A two-helix minibinder against a DUF393 domain protein

The surface that the binder covered on this target, a DUF393 domain-containing protein from Pseudomonadota, was mostly helical. One helix presented proline, valine, alanine and glycine followed by a run of charged residues. Nearby lay a hydrophobic stretch of tryptophans and leucines, and toward the C-terminus were two more aromatic rings, a lysine and an arginine. All structures and binding effects described here came from computation rather than experiment.

Target sequence: MSKVKVYYNSACPVCDAGIKDQRRRMESCSAQVEWIDIDENPDVVKDIDAEQESVRERLHVVDQEGITKIGADAFAVLWAETPRQKWLARLVRFPVLSILSRLLYNSFAAGLYAWNRMKKRWVVDKKE

Starting binder, 64 residues: SEEEQMLLFRAFQSKFEAFMRAIDDLLKSGRGASLEEIRRVREASRRAMAAFFKYMDYIDEKDQ

The two are predicted to dock like this:
């Protein structure tokens, strides 16, 4: 049985709070979920061919089929596995709304990323 | 303080879910969406944004 793997950035207080809340909601789900904090070990992003700053900006989730989902699609994977949130997954995967959800999430994430950079919440790798 | 931060975040999450429910209700109406349904979506959006900015203000105060 394949695990769902969640790569998240605990240095962002908003992101950290969201993940803590989502973990609590998923305590009753049957899926095995591995929570991987890239702030503790940034090099783990190489396992999914991702950039550190990309994962700090947008949530990355590897689904049970081994496919990496990013942003709004990543949250949809988690909601689909959460009994009381399956309707949310259905809603954001609905055509048209999936496009709007990605645009809204990416805009929100970009703004949040800029705010965190202004606050210097983590050290950026020189390879940027 | 961690408890207060998470309380404010959960308040935002609750308002976000209410907004998503209002969207779901609007979609179930199909082409017959009423002004009342649109108003409910707009109001839910405002409440979610207000809760989020209250949460953000709390985080900014902690950073000082």
């Amino acid at each position: 049985m394949s695990k769902v793997k969640v790569y998240y950035n605990s240095a962002c207080p908003v992101c950290d709070a969201g993940i803590k809340d989502q973990r609590r909601r998923m305590e009753s789900c049957s899926a095995q979920v591995e929570w991987i904090d890239i702030d503790e070990n940034p090099d783990v992003v190489k396992d999914i061919d991702a950039e550190q700053e990309s994962v700090r900006e947008r949530l990355h989730v590897v689904d049970q089929e081994g496919i990496t989902k990013i942003g709004a699609d990543a949250f949809a994977v988690l909601w689909a596995e959460t009994p009381r949130q399956k309707w949310l997954a259905r809603l954001v995967r609905f055509p048209v709304l999936s496009i709007l959800s990605r645009l809204l999430y990416n805009s929100f994430a970009a703004g949040l990323y800029a705010w965190n950079r202004m606050k210097k919440r983590w050290v950026v790798d020189k390879k940027e | 303080s961690e408890e207060e931060q998470m309380l404010l975040f959960r308040a935002f999450q609750s308002k976000f879910e209410a907004f998503m429910r209002a969207i779901d209700d609007l979609l179930k109406s199909g082409r017959g969406a009423s002004l009342e349904e649109i108003r409910r979506v707009r109001e839910a959006s405002r409440r979610a944004m207000a809760a989020f900015f209250k949460y953000m203000d709390y985080i900014d105060e902690k950073d000082q």

The binder's first helix ran from the target's Ala17, Lys20, Asp21 and Arg25 to its Trp79, Trp87, Leu88, Leu91 and Leu97. The second helix covered the target's Pro13, Val14, Phe108 and Trp115, ending in salt bridges to Lys119 and Arg121. Each mutant was made from, and compared with, the best design so far, called the reference. All mutations were in the binder.

Phe9→Leu/Arg21→His made predicted binding much weaker. Both positions were in the first helix, where Phe9 had lain against the target's Ala17, Gly18 and Asp21, and Arg21 against its Trp87. Leucine offers less flat surface than phenylalanine, and histidine lacks arginine's reach, so either could have loosened the fit. The mutant could not be placed reliably on the target, however, and the two effects could not be separated.

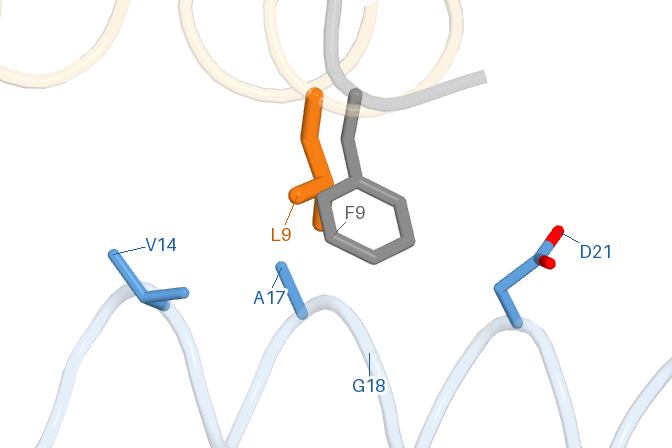
Phe9→Leu beside the target's Val14, Ala17, Gly18 and Asp21, with the old side chain in gray, the new one in orange and target residues in blue. Only one of the repeated predictions is pictured each time, with dashes for its possible hydrogen bonds; the description keeps to bonds found in a majority of the models.

With Leu27→Ile/Asp63→Ser, predicted affinity decreased sharply. Leu27, late in the first helix, had touched the target's Leu97, while Asp63, at the end of the second, had paired with its Lys119 and Arg121. Serine cannot make those salt bridges, and isoleucine moves the branch point closer to the backbone. No trustworthy arrangement of the complex emerged to show which mattered more.

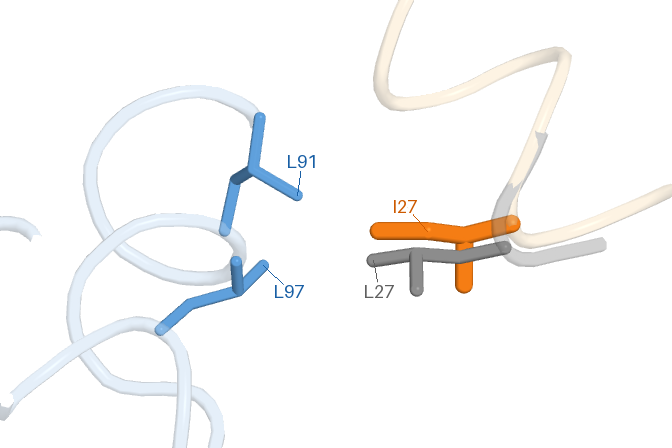
Leu27→Ile near the target's Leu91 and Leu97.

Tyr55→Asn on its own weakened predicted binding. From the second helix, the tyrosine had packed against the target's Val14 and hydrogen-bonded to the backbone of its Pro13. The asparagine only grazed Val14. Contacts of the binder's Met6 and Phe9 also shifted, and its Asp63 lost the bridge to the target's Lys119. A short polar side chain probably left this nonpolar patch poorly covered.

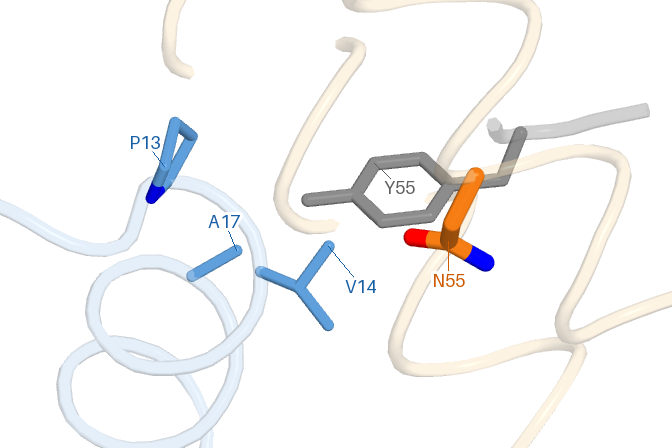
Tyr55→Asn with the target's Pro13, Val14 and Ala17.

Met49→Ile increased predicted affinity and became the reference. Neither side chain at this second-helix position made lasting contact with the target, and the only interface change was the loss of the hydrogen bond from the binder's Tyr55 to the target's Pro13. The contacts therefore did not explain the gain, although isoleucine may have altered the packing within the binder.

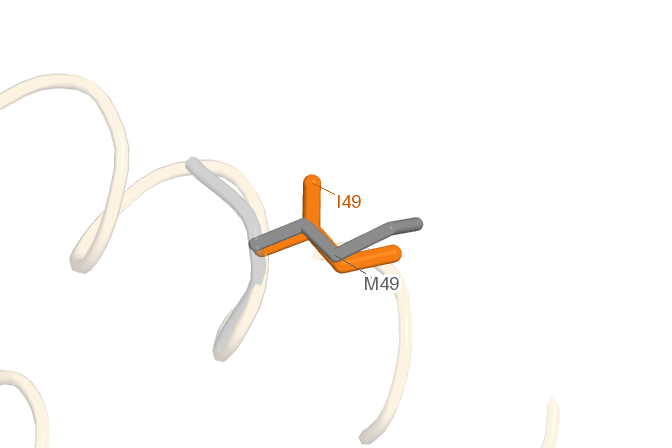
Met49→Ile, with no target residue close enough to be shown.

Predicted binding was stronger with Phe9→Trp, which was carried forward. The indole kept the phenyl ring's contacts with the target's Ala17, Gly18 and Asp21 and extended to Val14. The binder's Phe52 now met Val14 too, and its Tyr55 regained the hydrogen bond, while its Lys28 came near the like-charged Arg90 of the target. Alanine and glycine leave a shallow space on a helix face, and the broader ring probably filled it better.

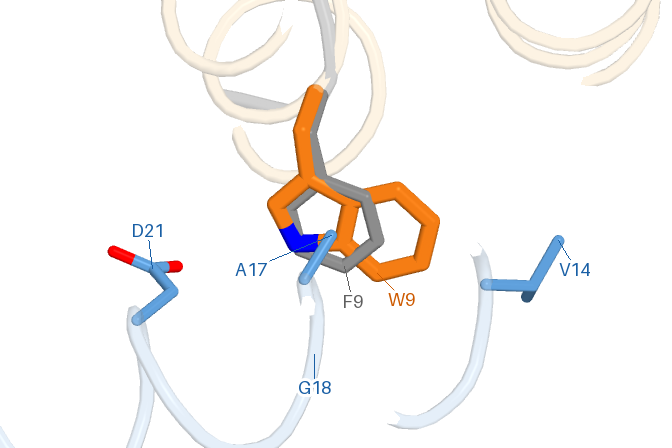
Phe9→Trp against the target's Val14, Ala17, Gly18 and Asp21.

Trp9→Phe/Asp63→Asn brought a large decrease in predicted affinity. Position 9 no longer reached the target's Val14, and the binder's Tyr55 lost its packing against Pro13 and Ala17. Asparagine, similar to aspartate in shape but uncharged, let go of the target's Lys119 and Arg121. Undoing the tryptophan would be expected to cost something, and the size of the drop suggested that the missing charge added to it.

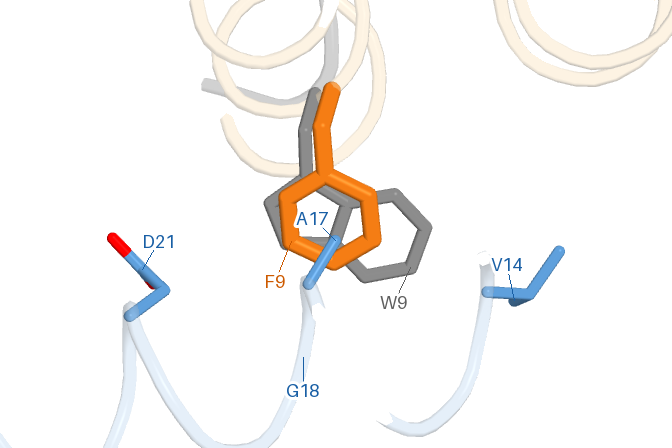
Trp9→Phe beside the target's Val14, Ala17, Gly18 and Asp21.

Gln13→Met/Arg42→Leu gave stronger predicted binding, and both mutations entered the reference. Gln13, in the first helix, had brushed the target's Asp21, Arg25 and Gln85, and methionine brushed only the first two. Position 42, in the second helix, stayed clear of the target before and after. No new contact accounted for the improvement. Both new residues are hydrophobic and favor helices, which might have steadied the binder, but neither could be credited alone.

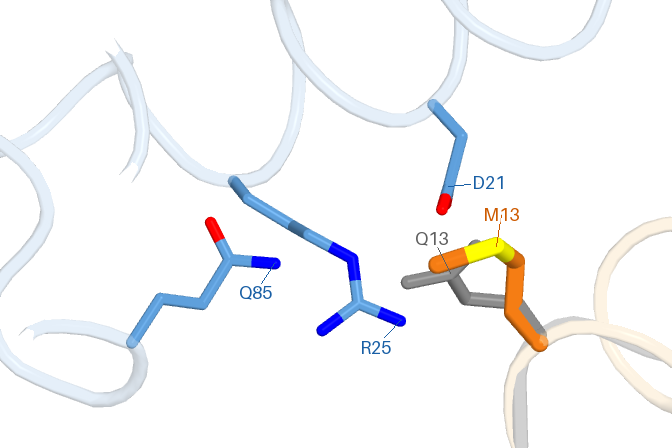
Gln13→Met near the target's Asp21, Arg25 and Gln85.

Ser14→Ala/Glu61→Arg left predicted affinity essentially unchanged and was not kept. These positions, one in each helix, had no persistent contact with the target in either form, which probably explains why even a charge reversal went unnoticed.

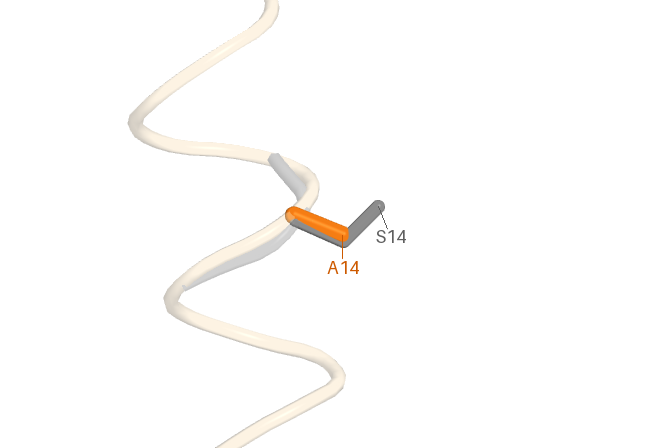
Ser14→Ala, with no target residue within drawing range.

For Met6→Lys/Ile59→Lys, predicted binding was far weaker. Met6, in the first helix, had rested on the target's Ala17, Lys20 and Asp21, and the lysine held none of them. Ile59, in the second, had spanned the target's Pro13 and Trp115, whereas its replacement kept only Pro13. The binder's Glu2 also lost its salt bridge to Lys20 and its Tyr55 lost some packing, although its Asp60 picked up Trp115. Two hydrophobic contacts had been traded for positive charges in regions where the target was already basic, a likely reason for the loss.

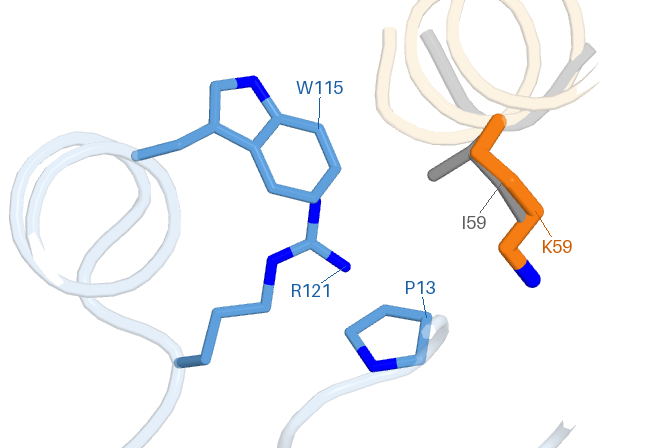
Ile59→Lys among the target's Pro13, Trp115 and Arg121.

Predicted binding held about level with Asp24→Ser/Tyr55→Phe, and the reference stayed as it was. Serine, in the first helix, touched the target's Leu91 as aspartate had. Phenylalanine gave up both the hydrogen bond and the packing with the target's Pro13 but remained on Val14 and Ala17, and a few contacts shifted elsewhere. Set beside the asparagine mutant, this suggested that the ring at position 55 mattered more than its hydroxyl, unless the serine was masking a cost.

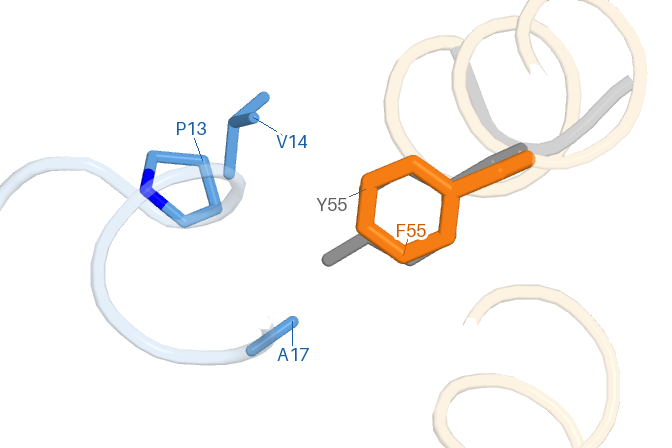
Tyr55→Phe over the target's Pro13, Val14 and Ala17.

Ala44→Glu made no appreciable difference to predicted affinity and was set aside. Neither residue engaged the target from this point in the second helix, so the added charge apparently had nothing there to attract or repel.

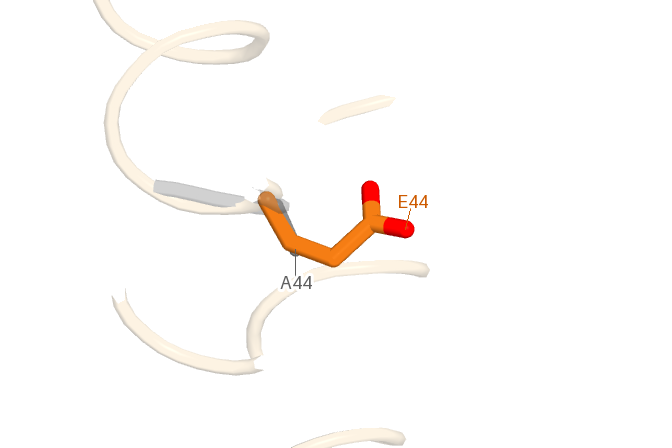
Ala44→Glu, with no target residue near enough to appear.

Predicted affinity decreased steeply with Glu17→Ser/Tyr55→Asn. Glu17, midway along the first helix, had formed a salt bridge with the target's Arg25, and Tyr55 had covered its Pro13, Val14 and Ala17. The mutant had no dependable binding geometry to inspect. Asparagine at position 55 had been unfavorable by itself in an earlier background, and removing the salt bridge plausibly deepened the loss.

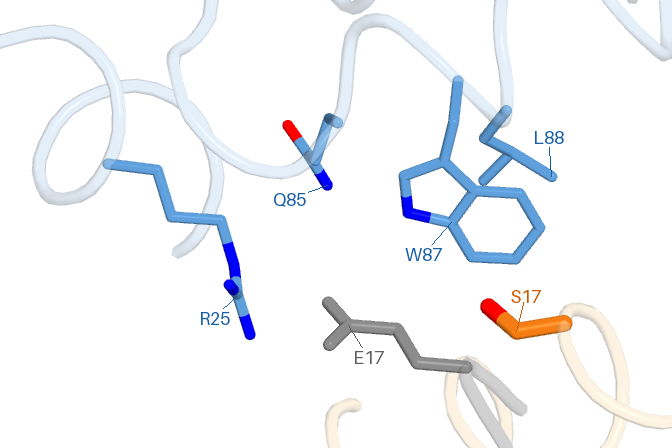
Glu17→Ser near the target's Arg25, Gln85, Trp87 and Leu88.

With Ser29→Ala, predicted binding was much the same, and the mutation was not retained. The position lay at the end of the first helix, where neither serine nor alanine held on to the target, so the hydroxyl seemed dispensable.

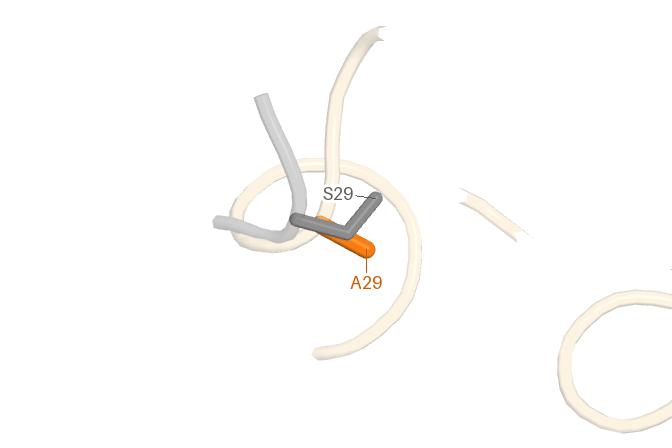
Ser29→Ala, shown without target residues because none was close enough.

Met56→Ile/Ile59→Ser weakened predicted binding greatly. Both second-helix residues had packed against the target's Trp115. Isoleucine at position 56 still did, but Ser59 scarcely reached the ring and no longer touched Pro13. The binder's Tyr55 also lost its packing on Pro13, and the salt bridges from its Glu2 to Lys20 and its Asp63 to Lys119 disappeared. As with lysine, a polar residue at position 59 appeared to leave the tryptophan poorly covered, though both times a second mutation could have contributed.

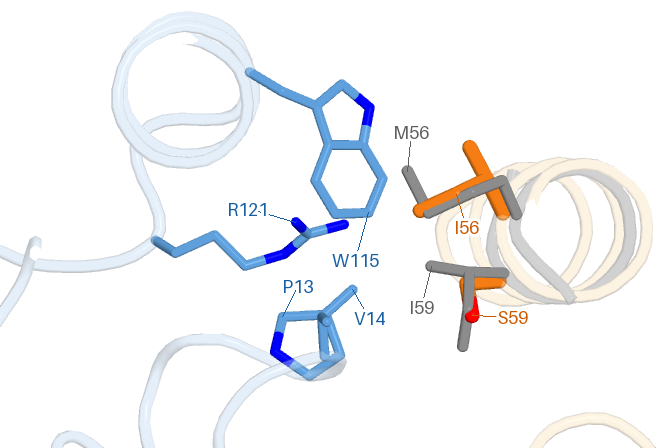
Met56→Ile/Ile59→Ser with the target's Pro13, Val14, Trp115 and Arg121.

Phe52→Leu/Tyr55→Phe decreased predicted affinity. Phe52, in the second helix, had linked the target's Val14 and Phe108, but leucine reached only Phe108. Phe55 preserved the tyrosine's packing on Pro13, Val14 and Ala17 without the hydrogen bond. The binder's Met6 and Asp63 also lost touch with the target's Lys20 and Lys119, respectively. Since Phe55 had been tolerated in another pairing, the smaller residue at position 52 was the likelier cause.

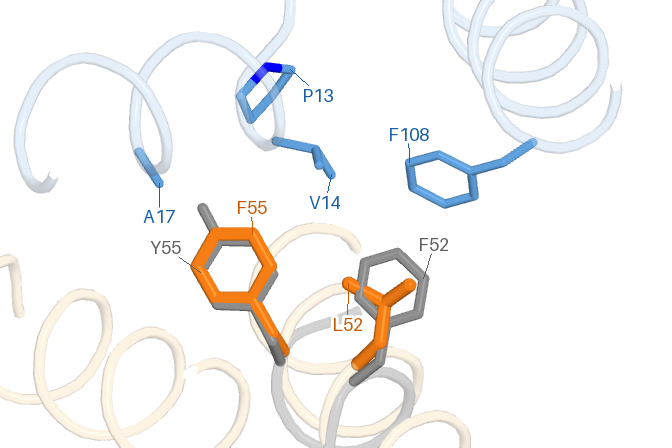
Phe52→Leu/Tyr55→Phe against the target's Pro13, Val14, Ala17 and Phe108.

Gln5→Lys left predicted binding about where it was and was not adopted. Near the start of the first helix, glutamine had only skimmed the target's Pro13. Lysine formed a salt bridge with the target's Asp16 but also approached its Lys20, so attraction and repulsion may have cancelled.

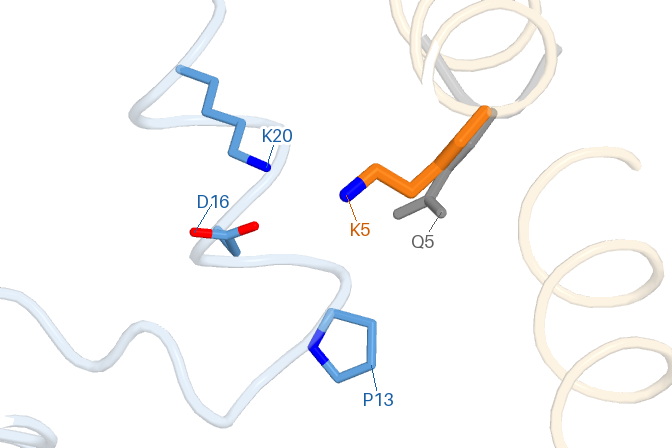
Gln5→Lys near the target's Pro13, Asp16 and Lys20.

The best design overall carried Phe9→Trp/Gln13→Met/Arg42→Leu/Met49→Ile. Its predicted binding was much stronger than that of the starting binder, and its interface was modelled with confidence.

Final binder: SEEEQMLLWRAFMSKFEAFMRAIDDLLKSGRGASLEEIRRVLEASRRAIAAFFKYMDYIDEKDQ

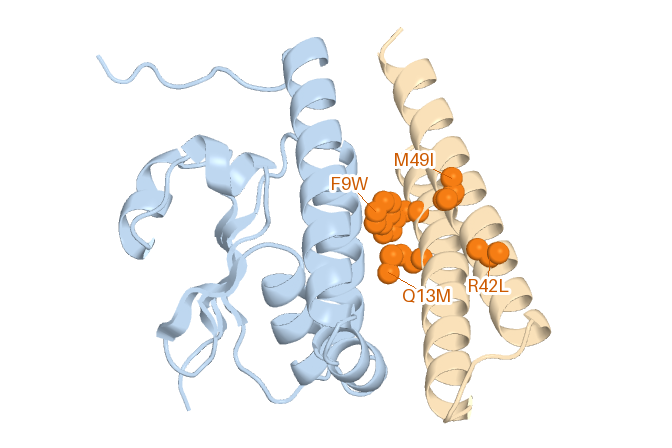
The whole final complex, with the target in pale blue, the binder in pale orange and the side chains that differ from the start as orange spheres.

The predictions favored broad aromatic cover over the target's Pro13, Val14, Ala17 and Gly18. That meant tryptophan at binder position 9 and a ring at 55, where the hydroxyl seemed optional, and probably phenylalanine at 52 to link Val14 with Phe108. Hydrophobic side chains appeared to suit position 6, against the target's Ala17, and positions 56 and 59, against its Trp115. The binder's Phe16, Met20, Ile23 and Leu27 covered the hydrophobic stretch from Trp79 to Leu97, though that region was scarcely tested.

Around this packing, the best model paired acidic residues at binder positions 2, 17, 60 and 63 with the target's Lys20, Arg25, Lys119 and Arg121, and the binder's Arg10 with its Asp21. Methionine at 13, leucine at 42 and isoleucine at 49 were worth keeping, although no contact explained their place in the improved designs. The predictions argued against shrinking the interface rings, putting polar or positive residues at 6 or 59, and removing the charge at 17 or 63, with the caution that most of this evidence came from double mutants.